Student: The target is the UPF0102 protein tll1737 from Cyanophyceae.

Target sequence: MRHVGDRGEAVVAAWLQTQQCQILAQNWSCPWGELDIIACDPGGVVLFVEVKTRGSYNWDRDGLDAISPSKQRKLILAAQAFLESQPQWQEHPCRFDVALVRHQRGAYHLHHYLAQAFTLDSIK

Starting nanobody sequence: QLQLVESGGGLVQAGGSMRLSCAASGSLSGYVTGWHRQAPGKQRELVAAIFDDFTYYDDSVKGRFTISRDNTKNTVYLQMNSLKVEDTAVYYCARSDLGSAGGAYWGQGTQVTVSS

Predicted complex (target, then binder):
């Protein structure tokens, strides 16, 4: 049974497929954290996509809330655990992306997609 | 099957220190390893984790706890300083498990009790 977040994730996954990405997993979890969408782009880059769904959002921010440093570290640990469990992807470059989904009038739309929203190097 | 054995728990006064150890029957090199804790009536929560030189700490323990690993002894440590009553919990060692998506090997746990 789908939740509001599941519908936002479905929109993002469908959009990624129109970008010729292969969906590797959705709602993947481990003891270290959770990953919303895991995909591979046509160039072989593994994408770890965090999906944020808002029915309304604070437009005083440039359309996207920052992911806290603590959350970024958990996403990195979860990504590492995924790569450990999937040896065929371990040598691929990877990237952490954020997708903002807007929910209005019963419809879900990809509002913003931020490629490389953070990197391992950007974590202090 | 990998075995993880925690030790070092016990009773300590608030403000005190304690070091937990987790001895593994196999390699920790190349795996995510860490500590979770479960207080009475609470869900198990991630406390600290380590992969190579990369570390994670929950905000509630950052600056007080330090995770480290000795790959030659297949052992991971949690140094806990400035302990608070809120740190009272069973502490579990875990290492990622390559054979199952999102799985881990878990130790049996060691009790840490912080008295005021």
């Amino acid at each position: 049974m789908r939740h509001v977040g599941d519908r936002g994730e479905a929109v993002v996954a469908a959009w990624l497929q129109t970008q010729q990405c292969q969906i590797l997993a959705q709602n993947w979890s481990c003891p270290w954290g959770e990953l919303d969408i895991i995909a591979c782009d046509p160039g072989g880059v593994v994408l770890f996509v965090e999906v944020k769904t808002r029915g309304s959002y604070n437009w005083d921010r440039d359309g996207l809330d920052a992911i806290s440093p603590s959350k970024q570290r958990k996403l990195i640990l979860a990504a590492q655990a995924f790569l450990e469990s999937q040896p065929q992807w371990q040598e691929h470059p990877c990237r952490f992306d954020v997708a903002l989904v807007r929910h209005q009038r019963g419809a879900y739309h990809l509002h913003h997609y931020l490629a490389q929203a953070f990197t391992l190097d950007s974590i202090k | 099957q990998l075995q993880l054995v925690e030790s070092g728990g016990g009773l300590v006064q608030a403000g005190g220190s304690m070091r937990l150890s987790c001895a593994a029957s196999g390699s920790l090199s190349g795996y995510v390893t860490g500590w979770h804790r479960q207080a009475p009536g609470k869900q198990r929560e991630l406390v600290a984790a380590i992969f190579d030189d990369f570390t994670y700490y929950d905000d509630s323990v950052k600056g007080r706890f330090t995770i480290s690993r000795d790959n030659t002894k297949n052992t991971v440590y949690l140094q806990m300083n400035s302990l608070k009553v809120e740190d009272t919990a069973v502490y579990y060692c875990a290492r990622s498990d390559l054979g199952s998506a999102g799985g881990a090997y878990w130790g049996q746990g060691t009790q840490v009790t912080v008295s005021s």

Tutor: All the structures and outcomes we discuss are computed predictions, not laboratory measurements.

Student: The first trial is Arg95Asp in the binder's CDR3, numbering sequentially along each chain. What happens?

Tutor: Predicted affinity is much lower than for the starting design, which remains the current lead. Arg95 only grazes target Trp32, and the variant has no reliable binding pose. So slight a contact doesn't explain the cost of this charge reversal.

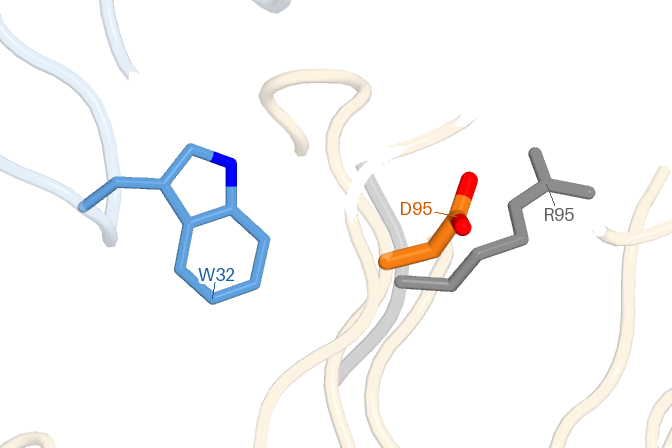
Arg95Asp beside target Trp32, with the old side chain gray, the new one orange and the target blue. Here and below, any dashes link polar atoms that lie close in one sampled model; the discussion ignores those that don't recur across predictions.

Student: What about Phe54Trp in CDR2 with Ser100Ile in CDR3?

Tutor: The pair is expected to reduce affinity. Phe54 rests against target helix residues Arg73, Ile76 and Leu77, while Ser100 just brushes target Ser85. Both replacements add bulk, which may fit poorly, but their contacts are uncertain and either could be responsible.

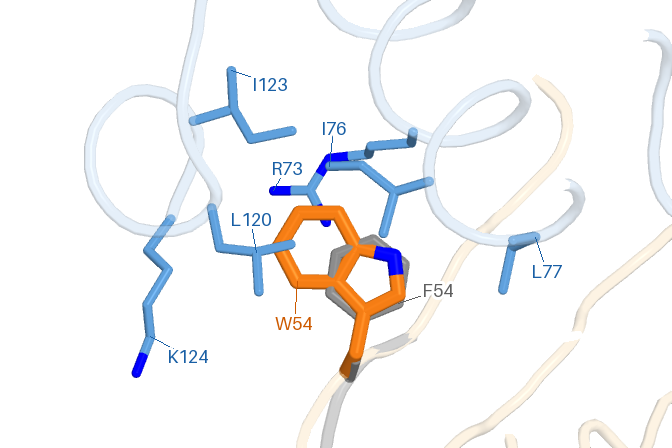
Phe54Trp with target Arg73, Ile76 and Leu77.

Student: And Phe51Leu in CDR2 with Ser96Gly in CDR3?

Tutor: Predicted affinity is about the same, so neither is kept. Leu51 lies against target Gln80 as the phenylalanine does. Glycine gives up serine's hydrogen bond to target Glu84 and only skims target Trp32, while binder Val32 gains contact with target Leu77. That hydrogen bond seems dispensable, at least in this combination.

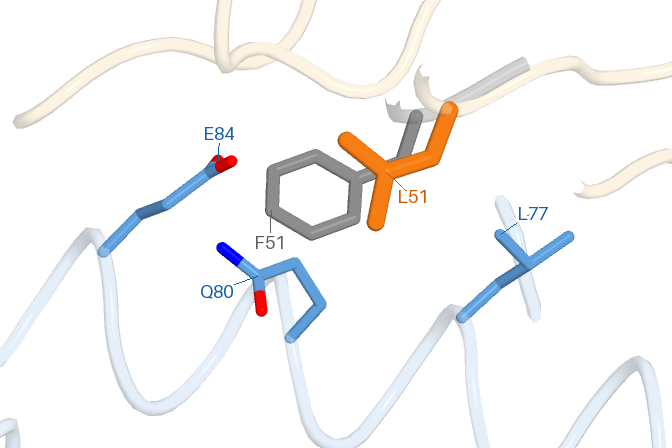
Phe51Leu with target Leu77, Gln80 and Glu84.

Student: How do Ala49Tyr and Phe54Tyr, both in CDR2, fare?

Tutor: They are expected to reduce affinity sharply. Ala49 tucks its methyl group against target Trp32 and Leu77, where a tyrosine ring may not fit. Tyr54 adds a hydroxyl to a ring that meets the target's nonpolar Ile76 and Leu77. Without a dependable pose, both explanations remain possible.

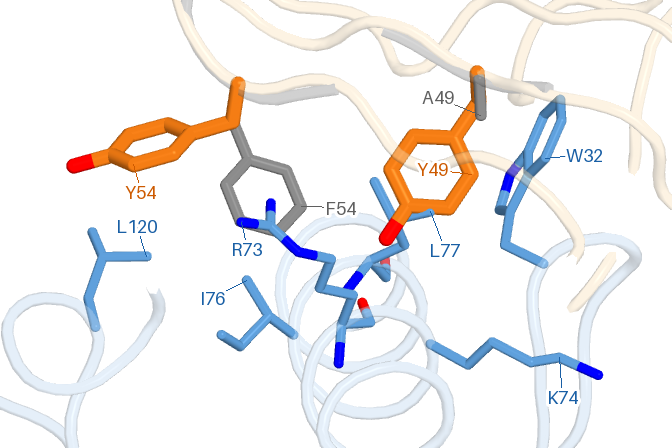
Ala49Tyr and Phe54Tyr overlaid on the earlier pose, near target Trp32, Ile76 and Leu77.

Student: What does Thr33Asp in CDR1 do alongside Gly103Phe in CDR3?

Tutor: Predicted affinity is far lower. Thr33 has only glancing contact with target Trp32, as does Gly103 with target Pro31, and the variant cannot be placed reliably. New charge or bulk beside this nonpolar stretch of target loop may be unwelcome.

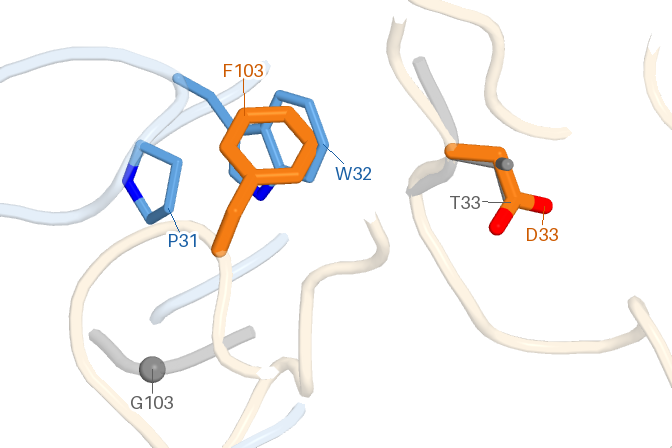
Thr33Asp and Gly103Phe overlaid on the earlier pose, near target Pro31 and Trp32.

Student: Next is Phe51Ile with the CDR3 mutation Ala101Gly.

Tutor: Expected affinity is essentially unchanged, and the current lead stays. Ile51 preserves the packing against target Gln80, suggesting again that this position needs no aromatic ring. Ala101 lightly touches target Trp28 and Ser85; glycine does likewise and also brushes target Ser29.

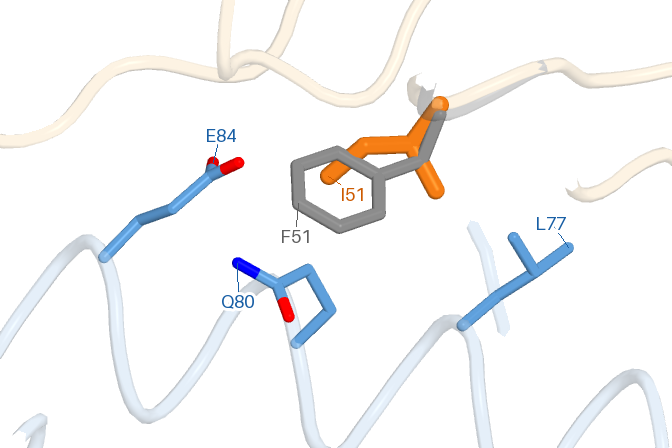
Phe51Ile with target Leu77, Gln80 and Glu84.

Student: What if Thr33Leu is paired with Phe54Tyr?

Tutor: Modelled affinity is much lower. Neither Thr33's faint contact with target Trp32 nor Phe54's packing on the target helix has a trustworthy counterpart in the variant. Tyr54 appears in another unfavorable pair, but its own effect is still unknown.

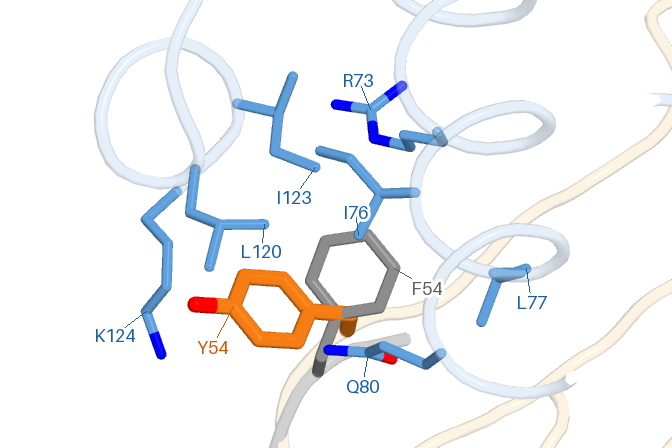
Phe54Tyr with target Arg73, Ile76, Leu77 and Gln80.

Student: And Ser96Lys alone?

Tutor: It is expected to reduce affinity greatly. Ser96 hydrogen-bonds to target Glu84, so lysine might seem to offer a salt bridge, yet no clear pose emerges. Since glycine is tolerated in its pair, limited room is a likelier cause than the missing hydrogen bond.

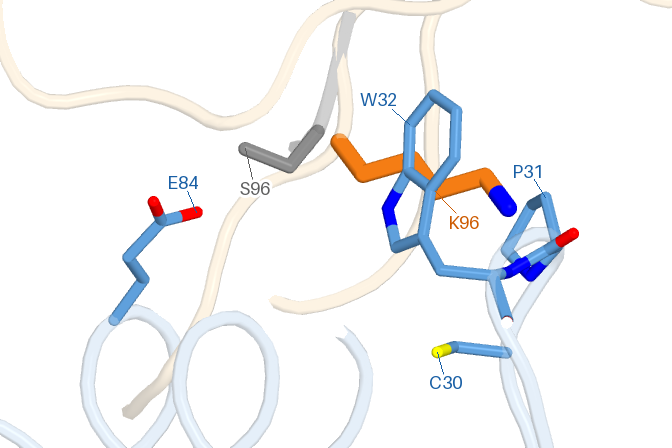
Ser96Lys overlaid on the earlier pose, near target Pro31, Trp32 and Glu84.

Student: How about Gly34Asp in CDR1 with Gly102Ala in CDR3?

Tutor: This variant's predicted affinity is far lower, and its placement is uncertain. In the current lead, Gly34 just reaches target Trp32, and Gly102 skims the target from Trp28 to Pro31. Either glycine may allow a close approach or a backbone shape that a side chain prevents.

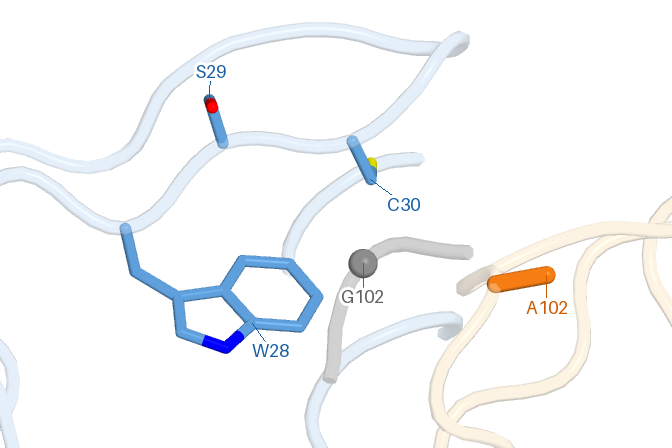
Gly102Ala overlaid on the earlier pose, near target Trp28, Ser29 and Cys30.

Student: What comes of Gly30Tyr in CDR1 with Ala94Asp in CDR3?

Tutor: Much lower predicted affinity, with no settled pose. Gly30 makes marginal contact with target Gln80 and Glu84, whereas Ala94 sits against target Trp32. Burying a carboxylate beside that ring would plausibly be costly, although the tyrosine may contribute too.

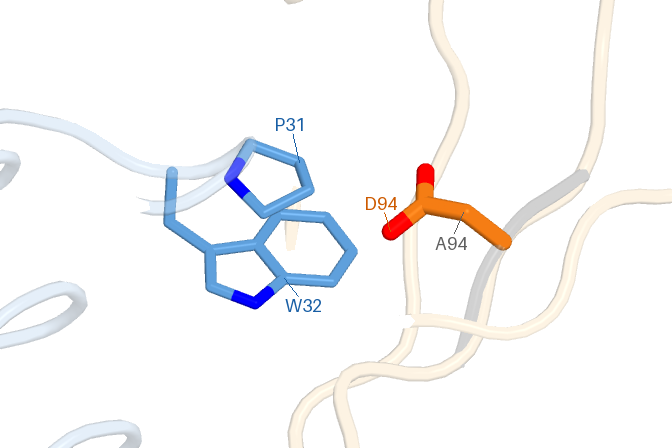
Ala94Asp overlaid on the earlier pose, near target Pro31 and Trp32.

Student: And Val32Ile with Gly34Arg, both in CDR1?

Tutor: Together they are expected to reduce affinity substantially. Binder Val32 packs against target Trp32 and Gln80 and makes a backbone hydrogen bond to target Glu84. The new contacts are unresolved. Isoleucine adds little bulk, while arginine puts a long, charged chain where Gly34 borders target Trp32, but this trial cannot separate them.

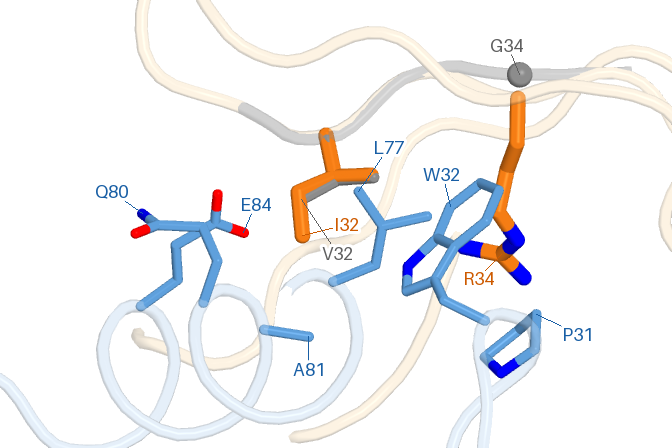
Val32Ile and Gly34Arg overlaid on the earlier pose, near target Trp32, Leu77 and Gln80.

Student: What does Ser100Leu do by itself?

Tutor: Predicted affinity is far lower. Ser100 scarcely meets target Ser85, and the leucine variant has no convincing pose, so the contacts don't account for the drop. With Ile100 also in an unfavorable pair, this loop position may prefer something small or polar.

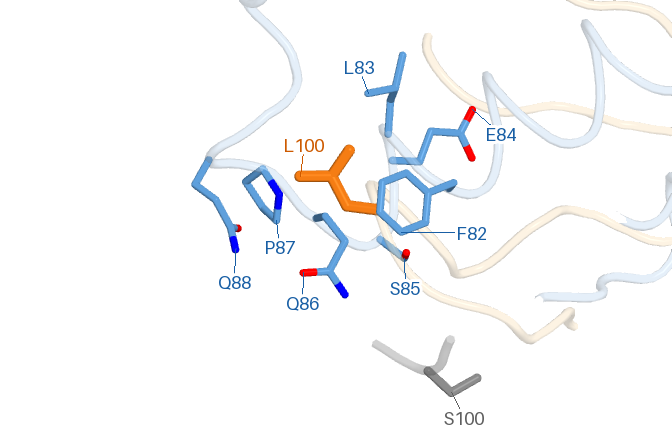
Ser100Leu overlaid on the earlier pose, near target Glu84, Ser85 and Gln86.

Student: Then Gly34Val with Ser96Trp?

Tutor: Expected affinity is much lower. Gly34 borders target Trp32 and Ser96 bonds to target Glu84, but their replacements cannot be located with confidence. Both are larger, so crowding at either position is a reasonable guess.

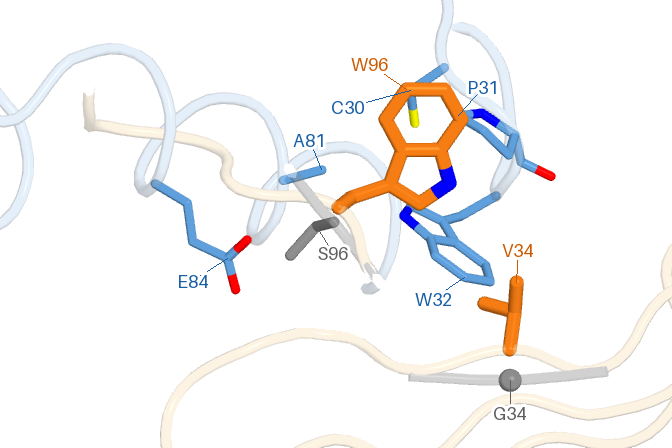
Gly34Val and Ser96Trp overlaid on the earlier pose, near target Pro31, Trp32 and Glu84.

Student: How does Val32Trp with Phe51Ser compare?

Tutor: It is expected to reduce affinity by a wide margin, and its pose is unclear. Tryptophan may overfill valine's space between target Trp32 and Gln80. Serine, meanwhile, lacks the nonpolar surface that phenylalanine, leucine and isoleucine all present to target Gln80.

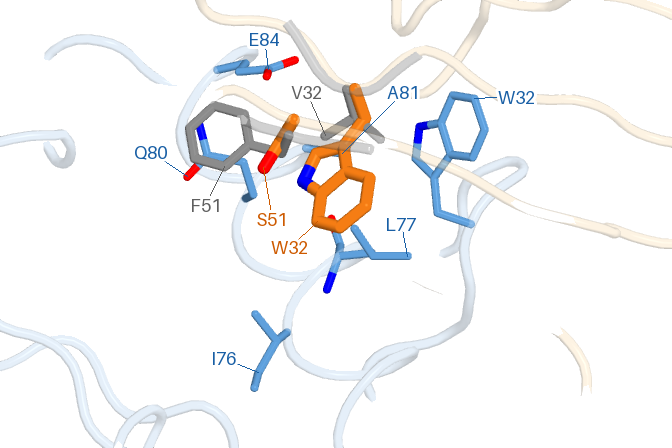
Val32Trp and Phe51Ser overlaid on the earlier pose, near target Trp32, Leu77 and Gln80.

Student: What about Ser96Tyr on its own?

Tutor: Predicted affinity is far lower. The small hydroxyl side chain that reaches target Glu84 gives way to a large ring, and no credible pose remains. As with lysine, size looks like the problem, and retaining a hydroxyl doesn't compensate.

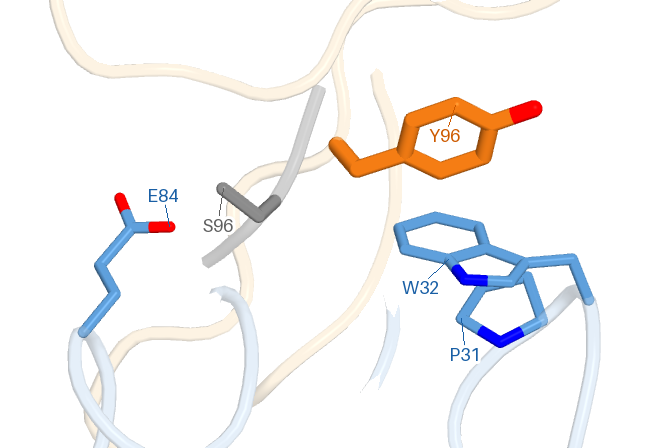
Ser96Tyr with target Pro31, Trp32 and Glu84.

Student: And Ser96Asn with Ala104Val, also in CDR3?

Tutor: Computed affinity is again much lower. Asparagine could in principle replace serine's hydrogen bond to target Glu84, but the pose is too uncertain to tell. Ala104 lightly contacts target Pro31. Even modest growth may be too much at one or both positions.

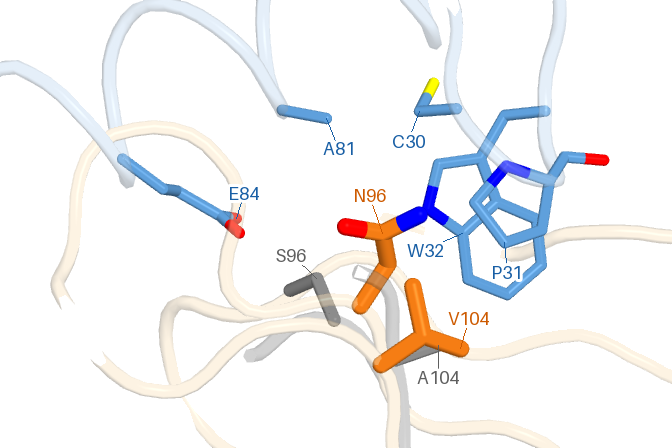
Ser96Asn and Ala104Val overlaid on the earlier pose, near target Pro31, Trp32 and Glu84.

Student: What follows from Phe51Tyr with Phe54Glu?

Tutor: They are expected to reduce affinity markedly, leaving no well-defined pose. Glutamate might pair with target Arg73, but it removes the ring covering target Ile76 and Leu77. Tyr51 adds a hydroxyl near target Gln80. Either gain in polarity could disturb the packing.

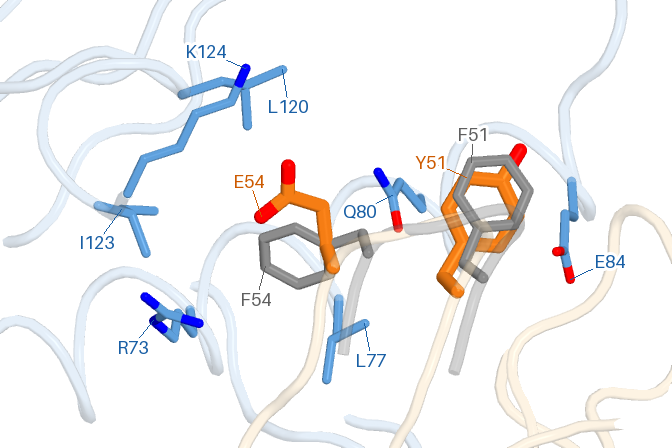
Phe51Tyr and Phe54Glu with target Arg73, Leu77 and Gln80.

Student: How about Val32Ile with Ala101Gly?

Tutor: Predicted affinity is much higher, and this variant becomes the current lead. Ile32 keeps valine's packing on target Trp32 and Gln80 and extends it to Leu77 and Ala81, though the backbone hydrogen bond to target Glu84 is lost. Gly101 still only grazes target Trp28 and Ser85, now with Ser29.

The extra carbon plausibly fills a nonpolar gap between the target's loop and helix, but neither mutation is tried alone, so the credit belongs to the pair. The result also casts suspicion on Gly34Arg in the earlier Ile32 variant.

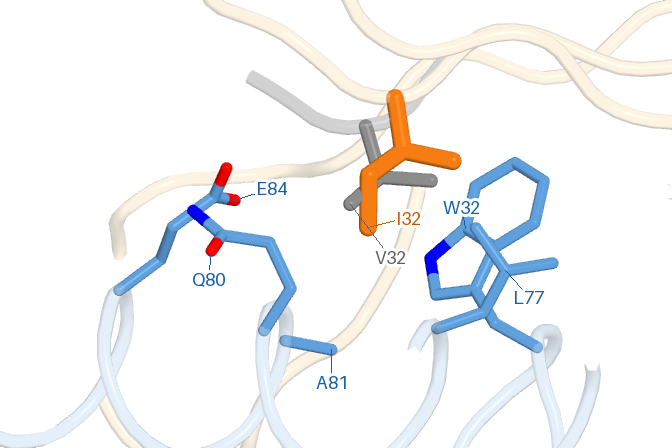
Val32Ile with target Trp32, Leu77, Gln80 and Ala81.

Student: And adding Leu98Ala in CDR3 to that design?

Tutor: It is expected to enhance affinity, and it is carried forward. Alanine still rests against target Glu84, as leucine does, and binder Phe54 gains contact with target Leu120. Trimming a greasy side chain beside a charged residue may let the binder settle more snugly.

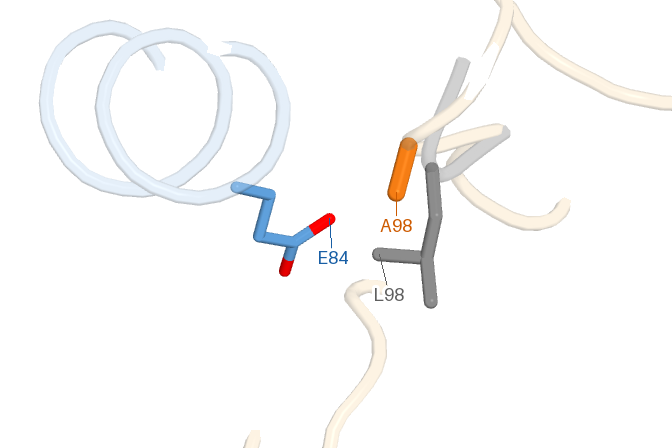
Leu98Ala beside target Glu84.

Student: Which design is best overall?

Tutor: The one carrying Val32Ile, Leu98Ala and Ala101Gly. Its predicted affinity is much higher than the starting design's, and its interface is modelled with confidence.

Final sequence: QLQLVESGGGLVQAGGSMRLSCAASGSLSGYITGWHRQAPGKQRELVAAIFDDFTYYDDSVKGRFTISRDNTKNTVYLQMNSLKVEDTAVYYCARSDAGSGGGAYWGQGTQVTVSS

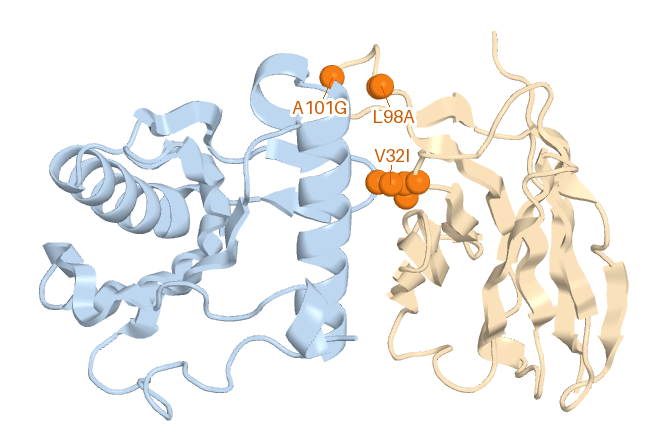
The whole final complex, with the target pale blue, the binder pale orange and side chains that differ from the start as orange spheres.

Student: So what does this target want from a binder?

Tutor: The predictions favor close, mostly nonpolar packing around the target's Pro31 and Trp32 loop and the helix bearing Leu77. Binder Ile32 and Ala49 bridge the two. Binder His36, Leu46, Ala94, Ser96, Ala104 and Trp106 surround the loop, with His36 hydrogen-bonding to the backbone of target Pro31. Along the helix, the binder's aromatic Phe54 and Tyr56 supply packing, while its Thr55 backbone and Asp59 hydrogen-bond to target Arg73 and Ser70, respectively.

On the binder, they favor a medium branched side chain at 32, phenylalanine, leucine or isoleucine at 51, and small residues at 96 and 98. They argue against bulk at 96, leucine at 100 and aspartate at 95. More tentatively, since the evidence comes from paired mutations, they favor keeping Phe54 and avoiding added size or charge at Thr33, Gly34, Ala49, Ala94 and positions 102 to 104.